# Fitting a minibinder to a mixed nonpolar and charged surface

A surface that mixes nonpolar side chains, charges and exposed backbone poses a chemical problem: a binder must cover the greasy parts without leaving polar groups cut off from both water and a partner. Here that surface belongs to 2-oxo-4-hydroxy-4-carboxy-5-ureidoimidazoline decarboxylase from Bacillales, and the binder is a 75-residue miniprotein with a short strand and three helices. All structures are predictions, and each outcome comes from scoring their interfaces rather than from measurement.

Target sequence: MKVTSVNEKMNASNTEQFKEMFGEIFEHSPWIAQKAAEAKPFNSVEEAFETMKKIVEEANYEEQLALILEHPELGKRIKMSAASVREQNGARLDSLSPEEFDVFTATNKAYMEKFEFPFIIAVAGKNKQDILQAMKERLNNSRETEFETALQQIYQIARLRFNAIIENLASEESKF

Starting binder: QDYYFFAQFFLDPDDIEDNPELYEAQREALEAFFKLLDAEQSGEASEEEIEELEDELNERFQKYYDAYEEYRRQQ

Each step mutates the parent sequence, meaning the best binder so far. Mutations always refer to binder residues.

## The interface margins and helix 2

We begin with Y64D in helix 3, where Tyr64 has no stable contact with the target. The ranking is essentially unchanged, and the parent sequence stays. Asp64 forms a salt bridge with target Arg77 in a shifted pose, but the pairing may only repay the cost of drawing both charges away from water.

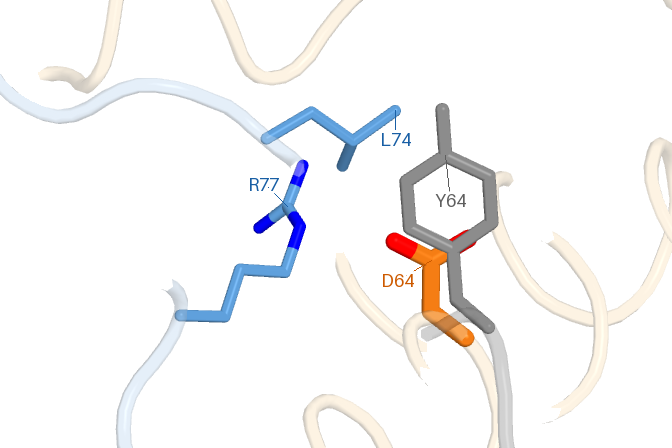
Y64D is shown with the old side chain in gray, the new one in orange, and target Leu74 and Arg77 in blue. These views use one predicted model apiece and draw its polar contacts as dashes; the text counts only contacts that most of the models share.

F9E/E17I replaces loop residue Phe9, which rests on target Leu74, and Glu17 of helix 1, which pairs with target Lys109. The variant ranks lower and is dropped. Glu9 lies against the like-charged target Glu73, while Ile17 finds no lasting partner. Repulsion, lost nonpolar packing and the missing salt bridge could all contribute.

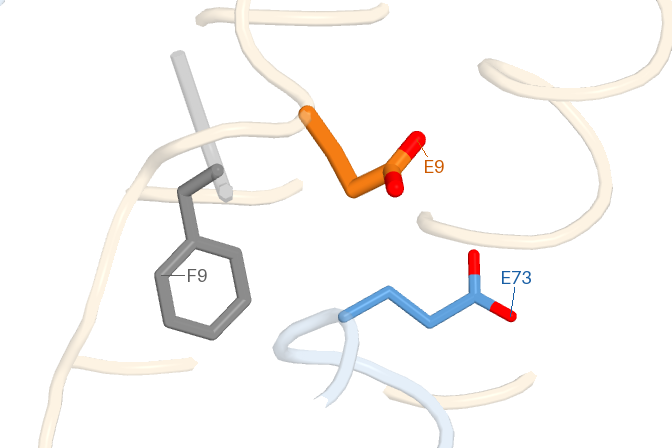
F9E appears beside target Glu73, with the old binder laid onto the new pose.

R27G removes a helix 2 side chain that lies across target Pro98 and Phe101 and hydrogen-bonds to the Leu96 backbone. The modelled interface deteriorates, so arginine stays. Gly27 only grazes target Leu96 and Phe101, suggesting that the position needs bulk. Glycine may also destabilize the helix.

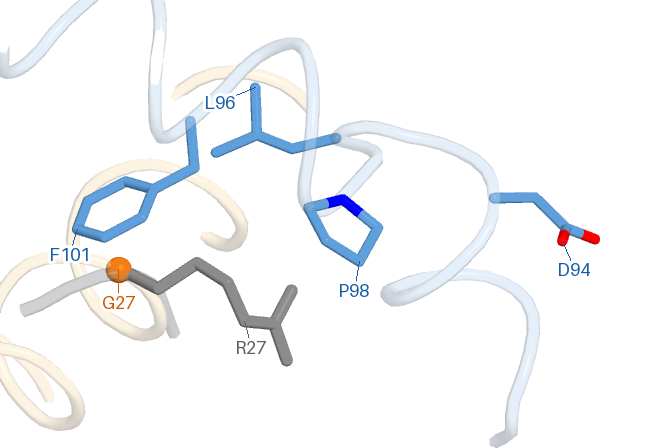
R27G is shown with target Asp94, Leu96, Pro98 and Phe101.

In F5I/Q26V, strand residue Phe5 starts in faint contact with target Phe119, Ile120, Ile121 and Val123, and Gln26 of helix 2 leans on target Phe101. The pair is inferior by the score and is discarded. Ile5 meets target His71 and Ile157, and Val26 still touches Phe101, but in the shifted pose binder Arg27 loses its hydrogen bond to target Leu96. That rearrangement may outweigh the new packing.

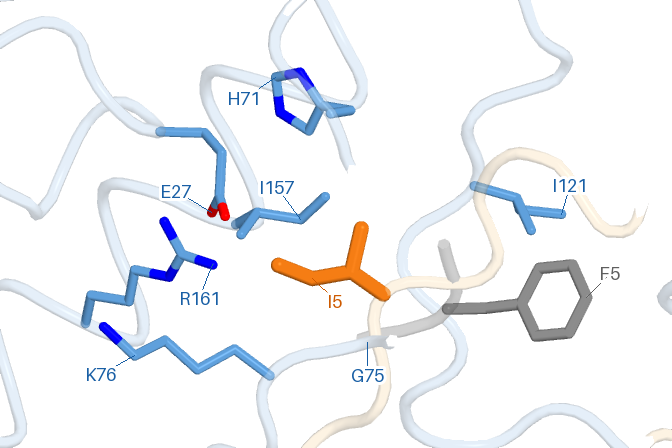
F5I is shown among target residues including His71, Ile121 and Ile157.

R27Y places a ring where arginine contacts target Leu96, Pro98 and Phe101. It ranks about level with the parent sequence, which is retained. Tyr27 preserves the hydrogen bond to the target Leu96 backbone and covers Leu96, Ser97, Pro98 and Phe101. Together with the glycine result, this suggests that reach and a hydrogen-bond donor matter more than positive charge.

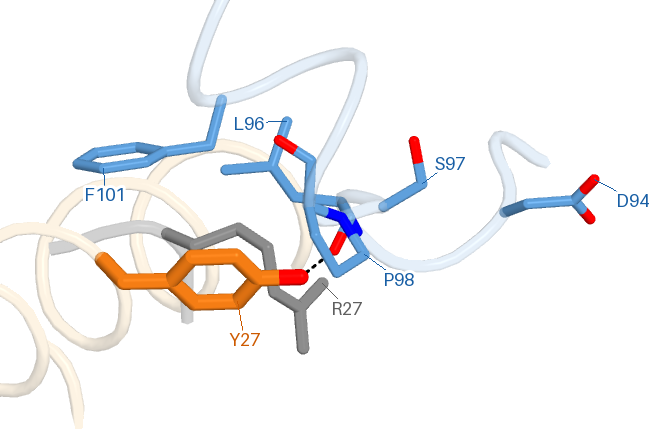
R27Y faces target Leu96, Ser97, Pro98 and Phe101.

Farther along helix 2 comes F34D/Q41V. Phe34 nestles against target Leu96, Phe104 and Lys128, while Gln41 touches target Gly125 and hydrogen-bonds to the backbone of Val123 and Lys126. This variant ranks far lower and is rejected. The prediction cannot place it reliably, so its contacts are unknown. A charge facing nonpolar groups and the loss of a hydrogen-bonding amide are both plausible causes.

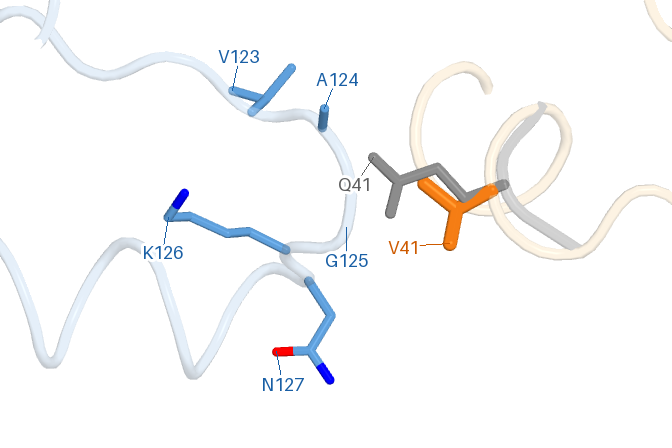
Q41V is laid onto the earlier design's pose, near target Val123, Gly125 and Lys126.

## The strand, its loops and the neighbouring helix

Y3W/F6Y enlarges two lightly engaged rings: loop residue Tyr3 brushes target Val123, Ala124 and Leu160, and strand residue Phe6 brushes target Phe119. The score hardly distinguishes it from the parent sequence, which stands. Trp3 contacts target Leu160 and pairs its backbone with Val123, and Tyr6 meets target Pro72. These added contacts bring no evident benefit.

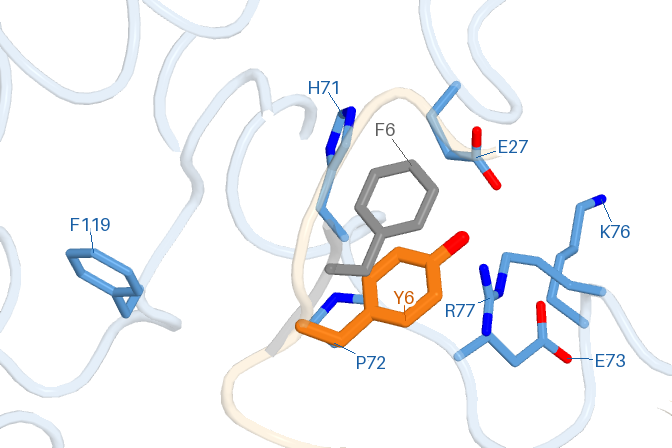
F6Y is shown with target residues including His71, Pro72 and Phe119.

Y4E/Y23F alters loop residue Tyr4, lying on target Ile157 and Arg161, and Tyr23 of helix 2, which touches target Phe101 and hydrogen-bonds to Asp102. The modelled interface deteriorates, and neither mutation is kept. Glu4 makes a backbone hydrogen bond with target Val123, but Phe23 scarcely reaches target Phe101, which also loses binder Ile16 and Gln26. The Tyr23 hydroxyl may help seat this region, although the step does not isolate it.

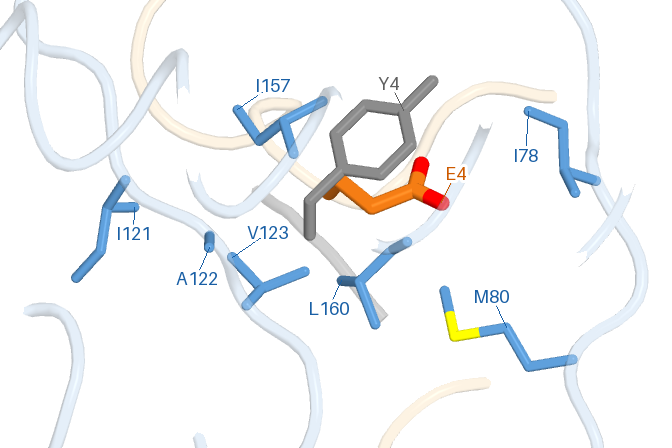
Y4E appears with target residues including Val123, Ile157 and Leu160.

F5Q/R27Q puts amides in place of Phe5, loosely associated with the target strand around Ile120, and Arg27, which engages target Leu96, Pro98 and Phe101. The result is far inferior by the score and is set aside. No trustworthy pose emerges. Glutamine lacks the ring of one residue and the reach of the other, so two regions may suffer at once.

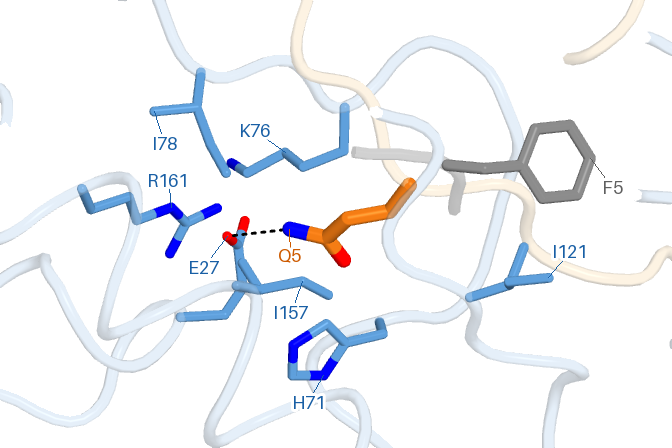
F5Q is shown with target residues including Glu27, His71 and Ile157.

A7S/Q8G acts where the strand becomes a loop. Ala7 touches target Pro118, and Gln8 lies along target Pro72, Glu73 and Leu74. The variant ranks higher and becomes the parent sequence. Ser7 hydrogen-bonds to target Asn108 and the Phe119 backbone, while Gly8 makes little contact. Glycine's flexibility may let the strand settle against the target.

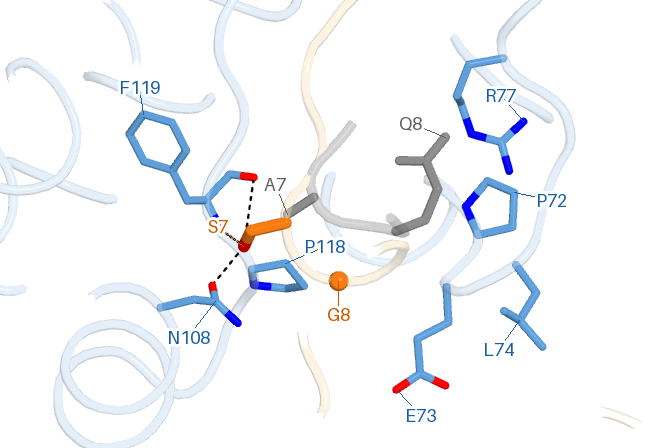
A7S/Q8G is shown with target Pro72, Glu73, Leu74, Asn108, Pro118 and Phe119.

G8Q restores glutamine where Gly8 skims target Glu73 and Pro118, leaving Ser7 in place. It ranks lower, so glycine is carried forward. Gln8 now presses on target Pro118 and the pose shifts. This isolates a benefit of Gly8 alongside Ser7, probably from its small size or backbone freedom.

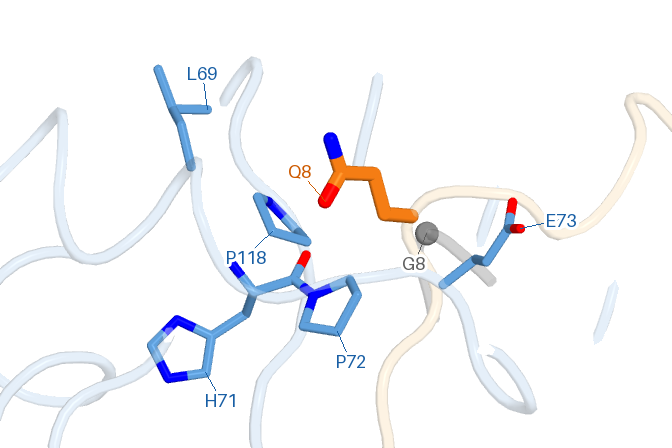
G8Q appears with target His71, Pro72, Glu73 and Pro118.

E31A shortens a helix 2 residue that rests on target Ser95 and Leu96. The modelled interface improves, and Ala31 joins the parent sequence. Its backbone hydrogen-bonds to target Ser95. Alanine favors helices, and it removes a charge that sits near target Asp94 in the starting model; either effect could help.

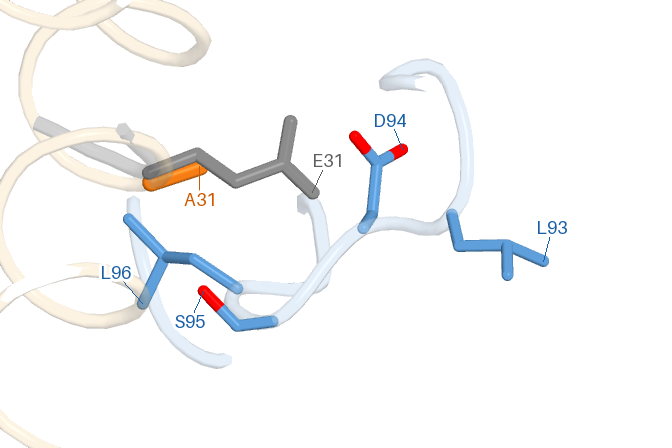
E31A faces target Leu93, Asp94, Ser95 and Leu96.

F6H/L30E changes Phe6, now against target His71, Pro118 and Ile120, and Leu30 of helix 2, against target Leu96, Phe101 and Phe104. The modelled interface deteriorates sharply, and the parent sequence stays. His6 hydrogen-bonds to the target His71 backbone; Glu30 remains beside target Leu96 and Phe101 but loses Phe104. Burying a carboxylate there is probably costly, though histidine may share responsibility.

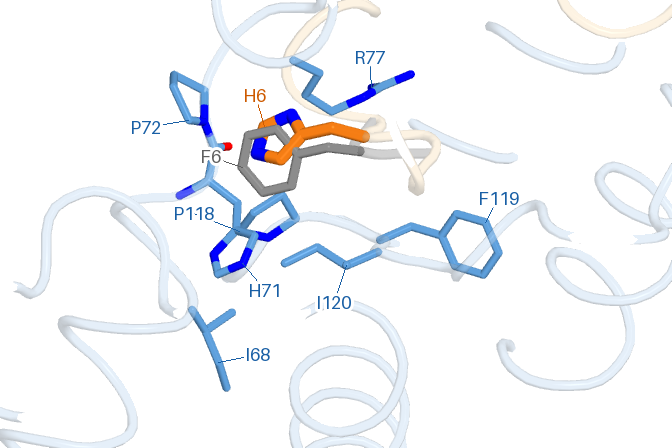
F6H is shown with target residues including His71, Pro72, Pro118 and Ile120.

Before Y4D/E28F, Tyr4 contacts target His71, Pro72, Ile120 and Ile157, and Glu28 of helix 2 forms a salt bridge with target Arg92. The pair is superior by the score, and both mutations are adopted. Asp4 makes a salt bridge with target Arg161 and a backbone hydrogen bond with Val123, while Phe28 covers target Leu93. The strand also moves, with binder Phe5 leaving target Phe119 and Ile121 for Glu27, His71 and Arg77. Charge pairing, nonpolar burial or this repositioning could explain the gain. The earlier Y4E/Y23F result warns that an acid at position 4 is no guarantee.

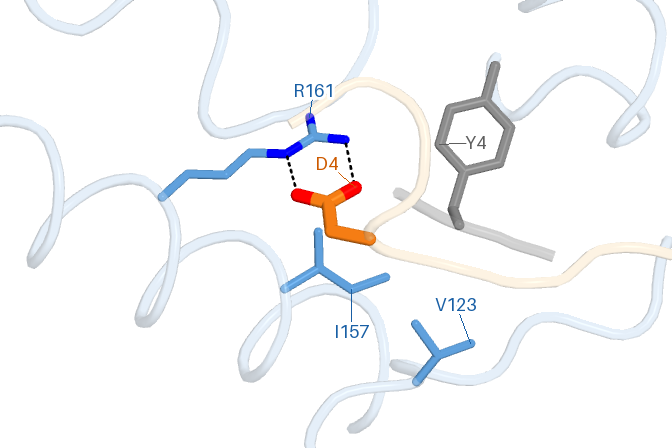
Y4D appears with target Val123, Ile157 and Arg161, with the old binder laid onto the new pose.

## Helix 3 and accompanying positions

Q26A/E59A trims Gln26, on target Phe101, and Glu59 of helix 3, at the fringe of target Ser84, Val85 and Arg86. The ranking holds about steady, and the parent sequence is unchanged. Ala26 still reaches target Phe101, and Ala59 meets target Val85. Neither long polar side chain appears essential.

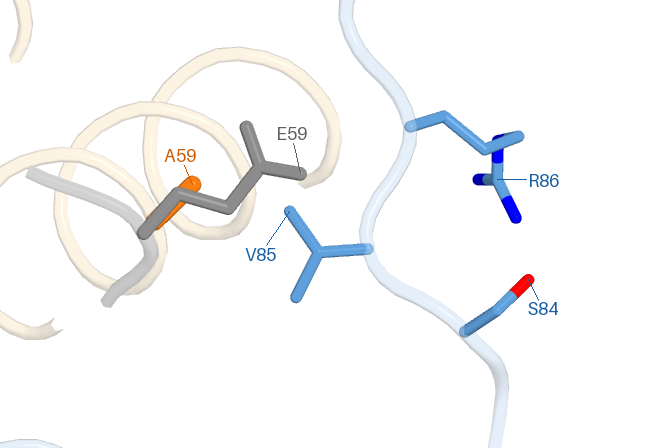
E59A is shown beside target Ser84, Val85 and Arg86.

In F5Y/Y65R, Phe5 starts against target Glu27, His71, Arg77 and Ile157, while Tyr65 of helix 3 hydrogen-bonds to target Glu73 and touches Gly75 and Lys76. The variant is comparable by the score and is not adopted. Tyr5 adds hydrogen bonds to target Glu27 and the Pro72 backbone, whereas Arg65 has no persistent contact. A gain at one site may offset a loss at the other.

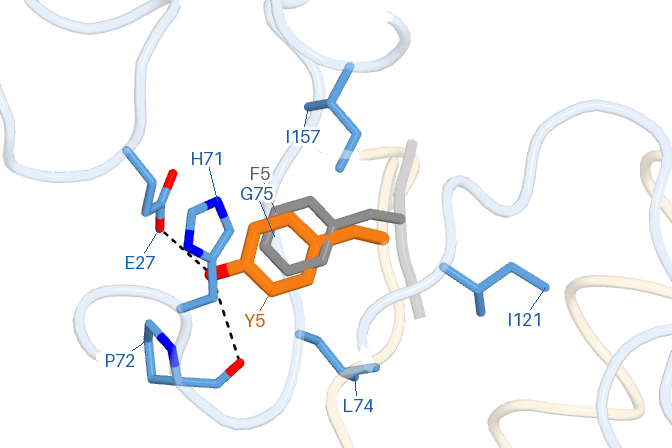
F5Y is shown with target residues including Glu27, His71, Pro72 and Ile157.

K35N/F61M replaces Lys35 of helix 2, which lacks a regular partner, and Phe61 of helix 3, which covers target Leu74, Gly75 and Ile78. The modelled interface neither improves nor deteriorates appreciably, so the parent sequence remains. Asn35 hydrogen-bonds to target Ser95 and the Arg92 backbone. Met61 keeps contact with target Leu74 and Ile78, suggesting that a flexible nonpolar chain can stand in for the ring.

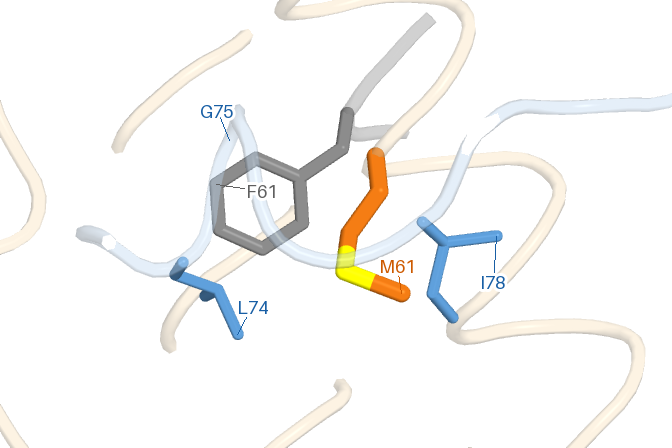
F61M faces target Leu74, Gly75 and Ile78.

## The interface as a whole

The best design carries Y4D/A7S/Q8G/E28F/E31A. It ranks far higher than the starting binder, and its interface is predicted with confidence.

Final binder: QDYDFFSGFFLDPDDIEDNPELYEAQRFALAAFFKLLDAEQSGEASEEEIEELEDELNERFQKYYDAYEEYRRQQ

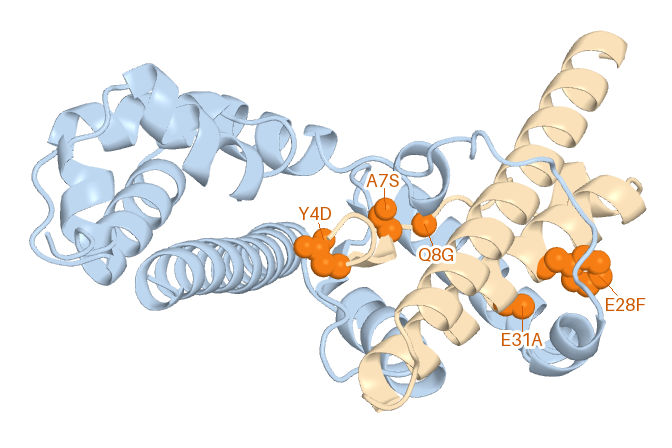
The whole final complex shows the target in pale blue and the binder in pale orange, with side chains that differ from the start as orange spheres.

The predictions favor a nonpolar face on helix 2, with binder Leu30 and Phe34 covering the target patch of Leu96, Phe101 and Phe104, Phe28 reaching target Leu93, and a small alanine at position 31. Around it they favor hydrogen-bonding groups: binder Tyr23, Gln41, and a large donor such as arginine or tyrosine at position 27.

Around the strand, the preferred binder combines Asp4 opposite target Arg161, aromatic rings at positions 5 and 6, Ser7 bonded to target backbone (Pro72 and Leu74 in the final pose), and a flexible Gly8. Nonpolar side chains at binder positions 9 and 61 cover target Leu74. Many of these preferences come from paired mutations and remain inferences.

The models argue against acids at binder positions 9, 30 and 34, where they would face nonpolar groups or a like charge, against removing the side chain at position 27, and against restoring glutamine at position 8. An extra salt bridge or hydrogen bond at the margin is not, by itself, enough to improve predicted binding.